# Designing a minibinder for a Solirubrobacter DUF2203 protein

The target is a DUF2203 family protein from Solirubrobacter. Its binding site is mostly helical, with a nonpolar surface bordered by charged side chains, a loop at one end and a short strand at the other.

Target sequence: MLHQRHYTAAQANALLPEVRATVRRLQEAKRVLQDEGFDTGFATLADAVGGAYPGRERAYAAVAATLGFEHLEELDLLVRDLEAGLIDFPALREGREVYLSWQVDEQEVAHWHTAETGFPSRFPLDPWS

The binder has 63 residues, which form two helices joined by a loop.

Starting binder sequence: MTKKEALAQAKADLARIFKEYDEKIGKLNLSSEKDRELLIEYTKDFEKQGLAVFEILEELFRN

Folding the sequences together gives this model.
């Protein structure tokens, strides 16, 4: 087994408010760090001489993202595709390690996949399990 | 490299990057056209380093 922590669907669903918030912060941090529009003008940098520079704000985004990744490491979660918001929760199914699959816009964890497959091949959770 | 080690390295790198950037821009005279160009150059490099730290973590957390 690759993970020390394994989730039931109920446990994963209980974490979704905080996990969603963390994923959204990571997505926003990435957008800020990649946005080339800030670099249009000396005037913007000159106006920041007595205050916060645009470069400082992007460095703060990198720090905030590092703390967000630290939180996901503490939860032992995988960020399969940050831009799409695809998160895997390690889980057990019939004694085997699998993943509960969740996309950040989904209201609940409702799918799973094996370690050998991924999000496109995920199966719905069995309501009678 | 473990995720914990990478996170510790990311924190150390960002602290160093911040300190170096502040030192570089603190030496600039913005009345100088050359120094205004240097400010833009240093800011781009600083942001590139921050993005590089992010991309290392993003890749590591895919698996």
């Amino acid at each position: 087994m690759l993970h020390q922590r394994h989730y039931t669907a109920a446990q994963a669903n209980a974490l979704l408010p905080e996990v969603r918030a963390t994923v959204r912060r990571l997505q926003e941090a990435k957008r800020v760090l990649q946005d080339e529009g800030f670099d249009t003008g000396f005037a913007t940098l000159a106006d920041a001489v007595g205050g916060a520079y645009p470069g400082r704000e992007r460095a703060y985004a990198a720090v905030a993202a590092t703390l967000g990744f630290e939180h996901l490491e503490e939860l032992d979660l995988l960020v399969r595709d940050l831009e799409a918001g695809l998160i895997d929760f390690p889980a057990l199914r019939e004694g085997r390690e699998v993943y509960l699959s969740w996309q950040v816009d989904e209201q609940e964890v409702a799918h799973w996949h094996t370690a050998e497959t991924g999000f496109p091949s995920r199966f719905p959770l069995d309501p009678w399990s | 490299m473990t995720k914990k080690e990478a996170l510790a390295q990311a924190k150390a790198d960002l602290a160093r990057i911040f300190k170096e950037y502040d030192e570089k821009i603190g030496k600039l005279n913005l009345s100088s056209e050359k120094d205004r160009e240097l400010l833009i150059e240093y800011t781009k490099d600083f942001e590139k380093q921050g993005l590089a730290v992010f991309e290392i973590l993003e890749e590591l957390f895919r698996n």

All structures here are computed, and the effect of each edit is inferred from those models rather than measured. Each round edits the reference, meaning the best design so far, and is compared with it.

## 1. What does L51K do?

Prediction: L51K ranks about level with the starting design, which remains the reference. On the binder's second helix, L51 rests against target L33 and Q34, whereas lysine only grazes L33. This packing appears to contribute little.

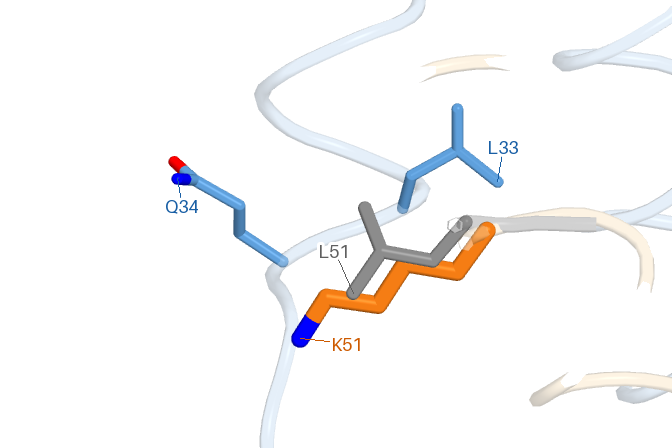
L51K beside target L33 and Q34, with the old side chain in gray, the new one in orange and target residues in blue. Throughout, dashed lines are the polar contacts of just the one model drawn; a bond that most other predictions lack is treated as absent in the text.

## 2. How does K11N fare?

Prediction: K11N is expected to reduce affinity and is not kept. K11, on the binder's first helix, forms a salt bridge with target E70. Asparagine hydrogen-bonds to target T66 and E70 instead, and some packing elsewhere is lost. A short, neutral amide seems a poor substitute for the charge pair.

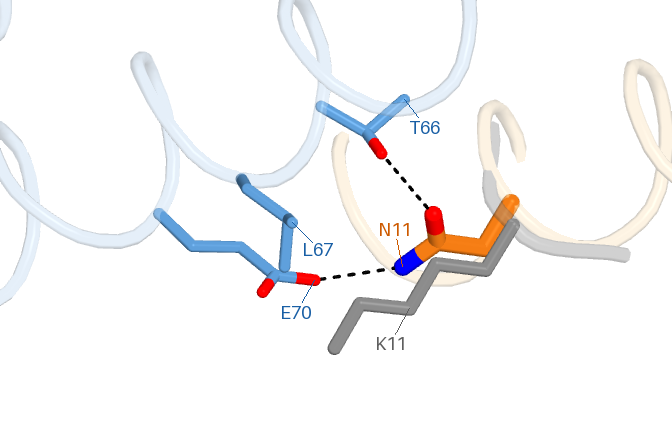
K11N with target T66, L67 and E70.

## 3. What happens with F61H?

Prediction: F61H is strongly disfavored by the calculation, so phenylalanine stays. Near the end of the second helix, F61 nestles among target F69, L72, E73 and V79, and its backbone hydrogen-bonds to that of V79. The variant cannot be placed reliably on the target. The smaller, more polar histidine ring probably suits this largely hydrophobic pocket poorly.

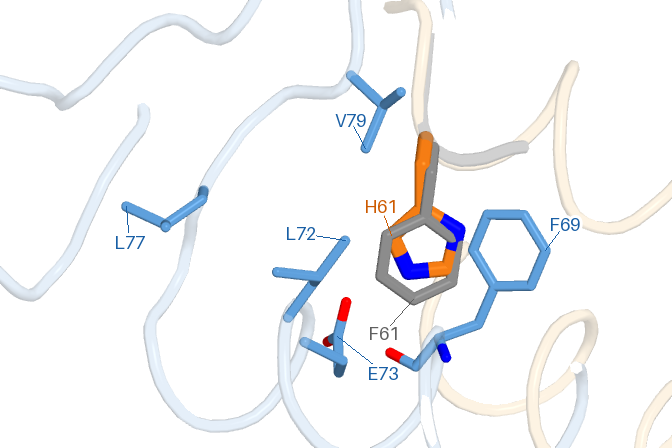
F61H with target F69, L72, E73 and V79.

## 4. What is the effect of K3Y?

Prediction: With K3Y, predicted binding is far weaker, and the edit is dropped. At the start of the first helix, K3 lies against target E73; with tyrosine, the binder's position becomes uncertain. Losing a positive charge near glutamate or adding a bulky ring may matter, but the modest original contact does not explain so large an effect.

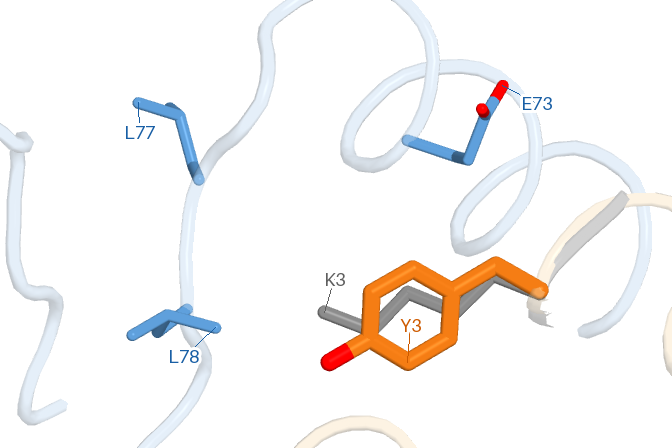
K3Y near target E73, L77 and L78.

## 5. How does Y21K compare?

Prediction: Y21K ranks higher and enters the reference. The tyrosine, on the first helix, only brushes target Y53, and lysine finds no lasting partner. Binder F46 also loses contact with target G55. These contacts do not account for the gain.

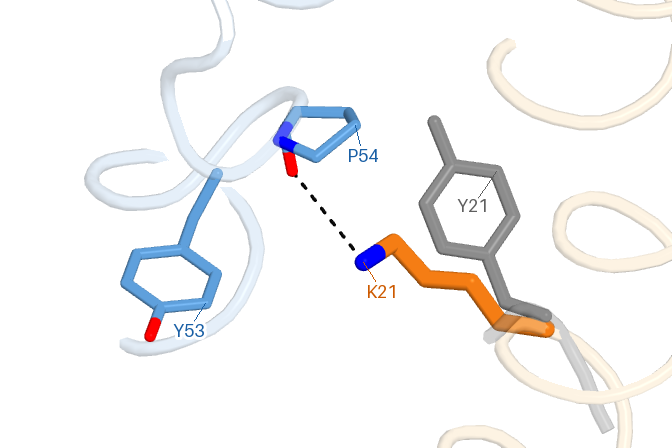
Y21K beside target Y53 and P54.

## 6. What does R62S change?

Prediction: R62S is predicted to destabilize the complex and is set aside. Near the binder's C terminus, R62 lies along target R80 and hydrogen-bonds to it through its own backbone. Serine keeps only glancing contact with target V79 and R80. The long side chain may help hold this end of the binder against the target's strand.

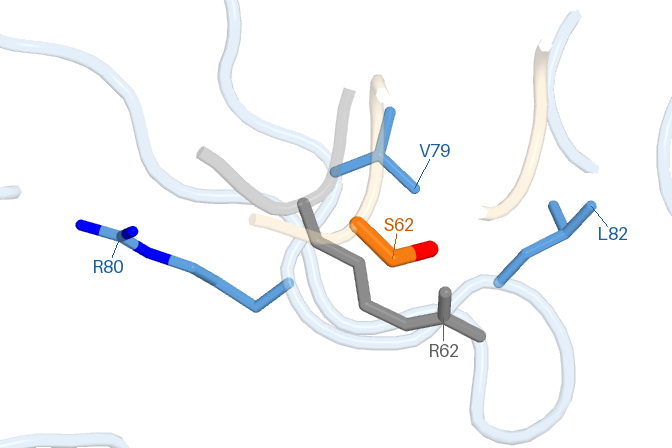
R62S with target V79, R80 and L82.

## 7. What follows from E47V?

Prediction: E47V is expected to enhance affinity and is carried forward with Y21K. On the second helix, E47 forms a salt bridge with target R58. Valine gives that up but still touches R58 and also reaches target L33, while binder I40, T43 and F54 gain contacts. Added nonpolar packing may outweigh the lost charge pair in this design.

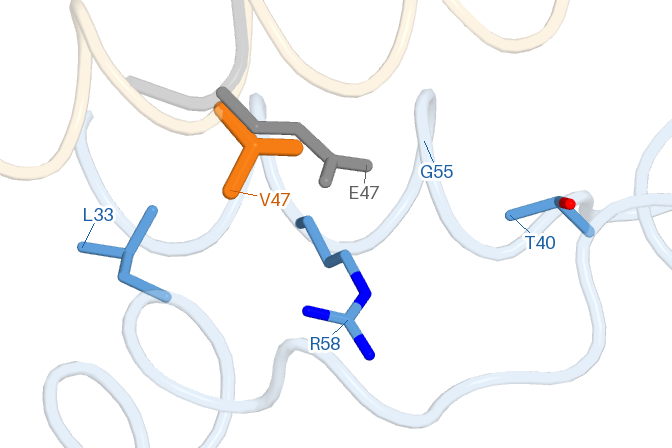
E47V with target L33, T40, G55 and R58.

## 8. What do K11F and K44R do together?

Prediction: K11F with K44R ranks far lower, and neither is kept. In the reference, binder K11 touches target T66 and pairs with E70, while binder K44, on the second helix, meets target F38. The variant has no dependable bound arrangement. Loss of the salt bridge is a plausible cause given round 2, but the two edits cannot be separated.

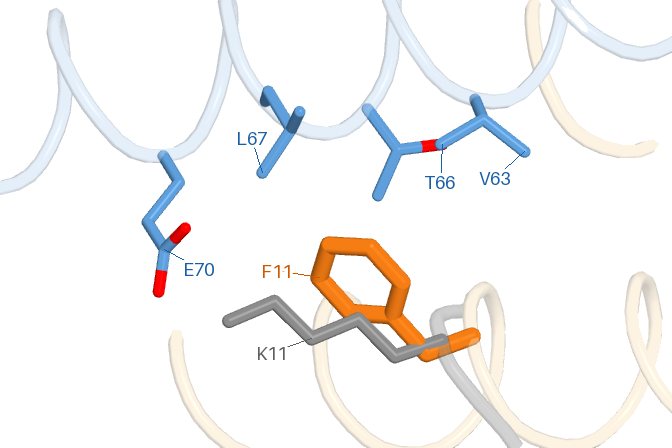
K11F with target V63, T66, L67 and E70.

## 9. How does F54E fare?

Prediction: F54E is expected to reduce affinity sharply, so the reference stands. From the second helix, F54 sits among target L26, A29, K30, L33, A65, F69 and L82. With glutamate, the model cannot settle on a placement. Replacing an aromatic ring with a charge in this mostly nonpolar pocket probably costs both packing and hydration.

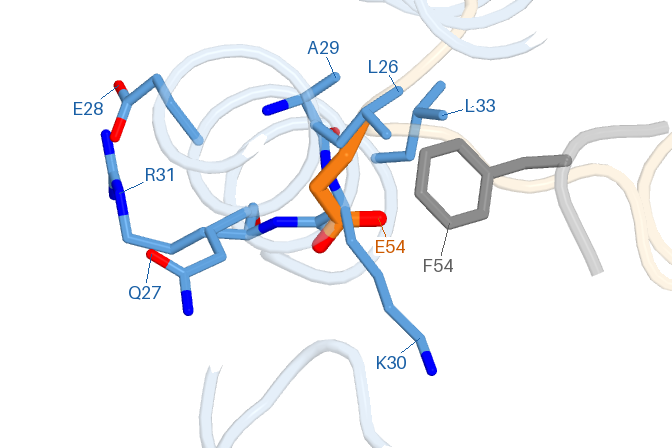
F54E, laid onto the earlier design's pose, near target L26, A29, K30 and L33.

## 10. What happens with L7V and G50L?

Prediction: L7V with G50L is favored by the calculation, and both join the reference. On the first helix, L7 touches target T66, F69, E70 and E73, of which valine retains only E70. On the second, G50 hardly reaches the target, while leucine fits against target R58 and A62. Binder K21 and D22 also gain hydrogen bonds, to the target's P54 backbone and Y53 respectively.

Leucine may fill a gap and steady the helix better than glycine, though neither edit is tested alone.

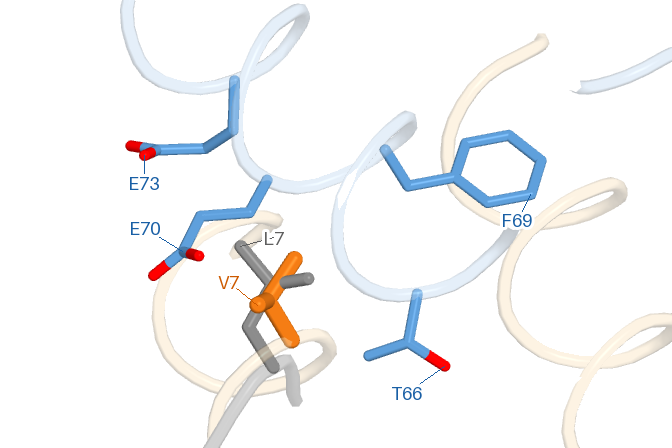
L7V with target T66, F69, E70 and E73.

## 11. What is the effect of L14W and D22I?

Prediction: L14W with D22I is predicted to destabilize the complex greatly, and both first-helix edits are dropped. L14 rests on target A62 and V63, whereas tryptophan shifts to A62, A65 and T66. Isoleucine loses the hydrogen bond from binder D22 to target Y53. The large ring may displace the helix, the missing bond may matter, or both.

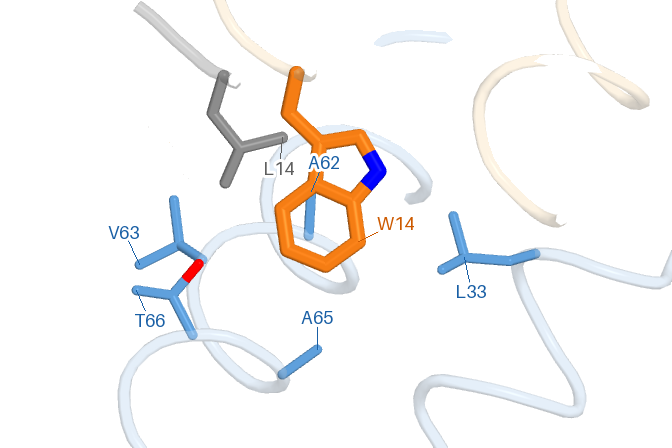
L14W with target A62, V63, A65 and T66.

## 12. What does K21Y do?

Prediction: K21Y leaves predicted binding about the same, so lysine stays. Tyrosine exchanges the hydrogen bond to the target's P54 backbone for packing against Y53 and P54. The advantage lysine shows in round 5 does not recur, suggesting that it depends on the rest of the binder.

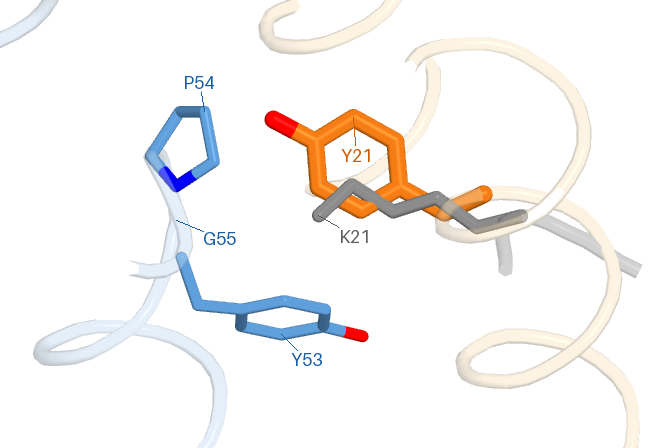
K21Y beside target Y53, P54 and G55.

## 13. How does K4H compare?

Prediction: K4H is neither favored nor disfavored and is not adopted. On the first helix, K4 leans on target E73, which histidine scarcely reaches. This contact seems dispensable, even though it involves the same glutamate that binder K3 meets.

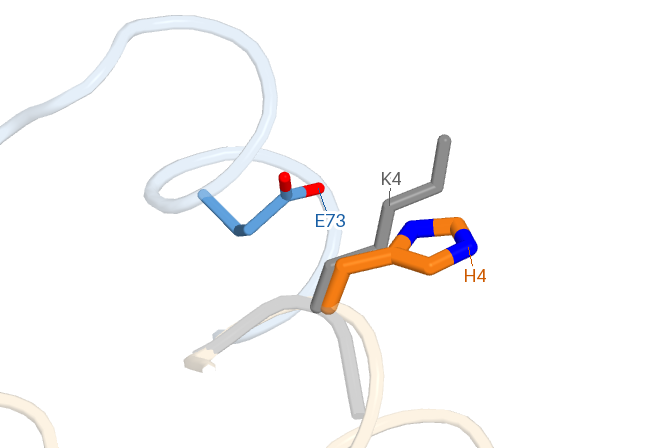
K4H beside target E73.

## 14. What follows from V47E and N63Q?

Prediction: V47E with N63Q ranks alongside the reference, which is retained. Glutamate restores the salt bridge to target R58, and the binder's last residue skims target L78 and R80 with either amide. Valine's advantage in round 7 may fade once binder L50 also meets R58, although an offsetting effect of N63Q is possible.

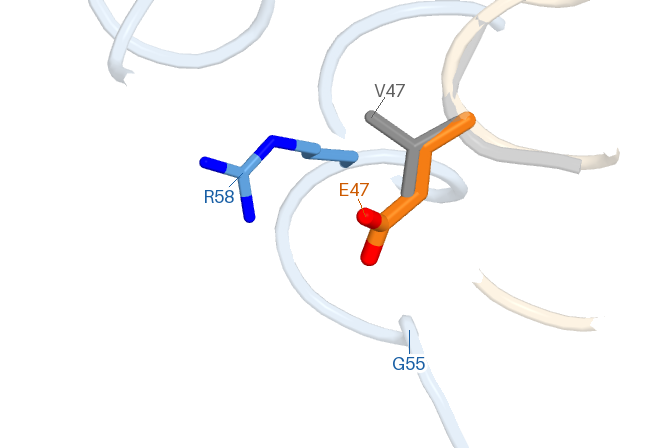
V47E with target G55 and R58.

## 15. What do I40V and E55M change?

Prediction: I40V with E55M is expected to leave affinity much as it is, and neither is kept. Both lie on the second helix. Position 40 shifts its contact from target G41 to T40, and methionine lightly touches target K30 and Q34, where E55 has no regular partner. Neither appears to add much buried surface.

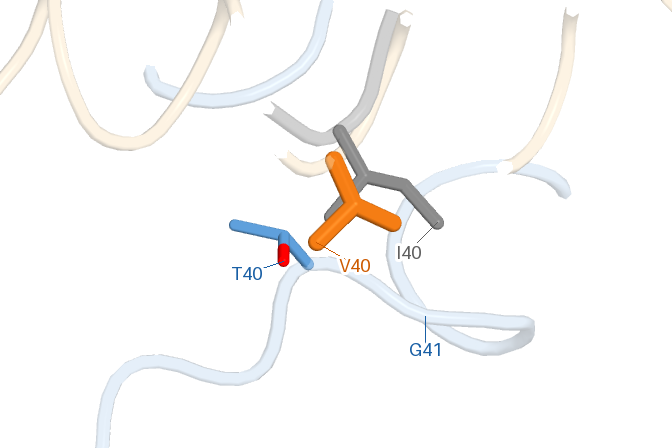
I40V beside target T40 and G41.

## 16. How does L39W fare?

Prediction: L39W makes no clear difference to the ranking, so leucine remains. Early in the second helix, L39 contacts target T44, L45 and P54. Tryptophan keeps these and adds A48, but binder K21 and D22 lose their hydrogen bonds to the target's loop. There seems to be room for a large ring, without a net benefit.

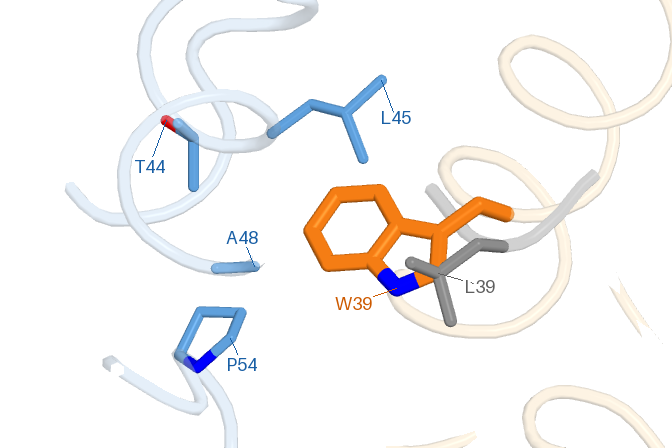
L39W with target T44, L45, A48 and P54.

## 17. What is the effect of T43S?

Prediction: With T43S, the predicted stability of the complex is essentially unchanged, and the reference holds. This second-helix threonine meets target T44 and P54, while serine meets only P54. The extra methyl group apparently matters little.

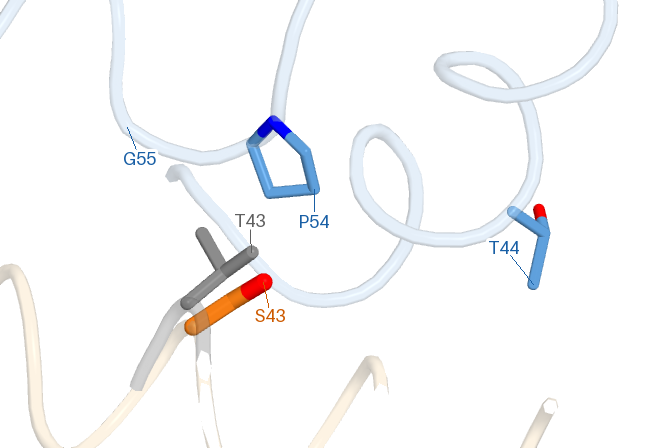
T43S with target T44, P54 and G55.

## 18. What happens with K21H?

Prediction: K21H ranks about even and is not carried forward. Histidine preserves the hydrogen bond to the target's P54 backbone and moves its packing from P54 to Y53. Together with round 12, this suggests that the position needs no positive charge in this reference.

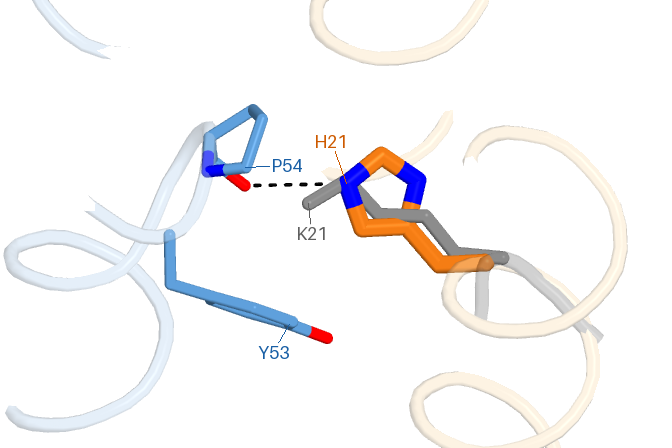
K21H beside target Y53 and P54.

## 19. What do I25L and R36Y do together?

Prediction: I25L with R36Y gives similar predicted binding, and neither is adopted. Position 25, late in the first helix, stays at the fringe of the target's loop. On the second helix, tyrosine trades arginine's contact with target L45 for packing on G41 and F42 and hydrogen bonds to their backbones. Binder K21 and D22 lose their hydrogen bonds to the target, so gains and losses may cancel.

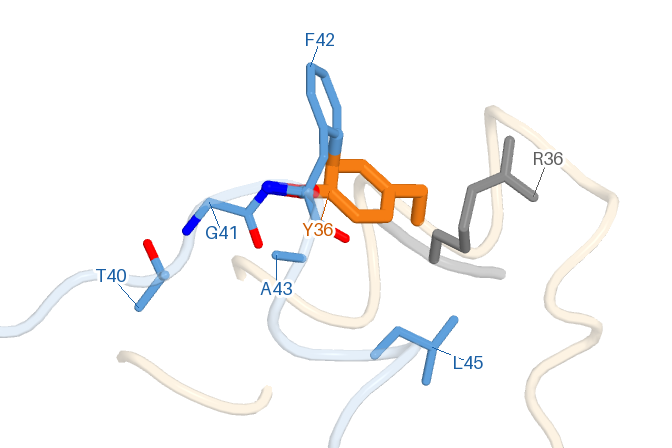
R36Y with target G41, F42 and L45.

## Which design ranks highest?

The best design is the reference from round 10, carrying L7V, Y21K, E47V and G50L. It ranks far above the start, and its interface is predicted with confidence.

Final binder sequence: MTKKEAVAQAKADLARIFKEKDEKIGKLNLSSEKDRELLIEYTKDFVKQLLAVFEILEELFRN

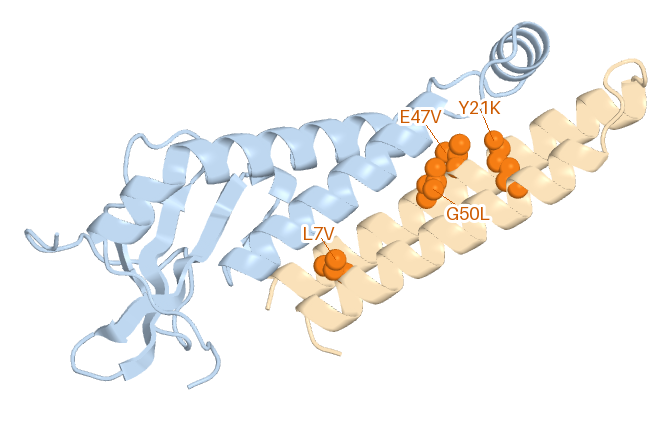
The final complex, with the target in pale blue, the binder in pale orange and side chains that differ from the start as orange spheres.

## What does this target want from a binder?

The predictions favor large hydrophobic anchors on the binder's second helix: F54 in the pocket around target L33, A65, F69 and L82, and F61 against target F69, L72 and V79. They also favor long, basic side chains nearby, with binder K11 paired to target E70, K3 beside target E73 and R62 along target R80.

Near target R58 and A62, the favored design uses aliphatic side chains at binder positions 14, 47 and 50. Support for L50 comes only in combination with V7, and the advantage of V47 may depend on context. Binder positions 4, 21, 25, 36, 39, 40, 43, 51, 55 and 63 accept the substitutions tried, and extra contacts there do not reliably improve the ranking.

The predictions argue against a charge at binder position 54, a more polar ring at 61, tyrosine at 3 and short polar residues at 11 or 62. K11F with K44R and L14W with D22I are also strongly disfavored, each as a pair.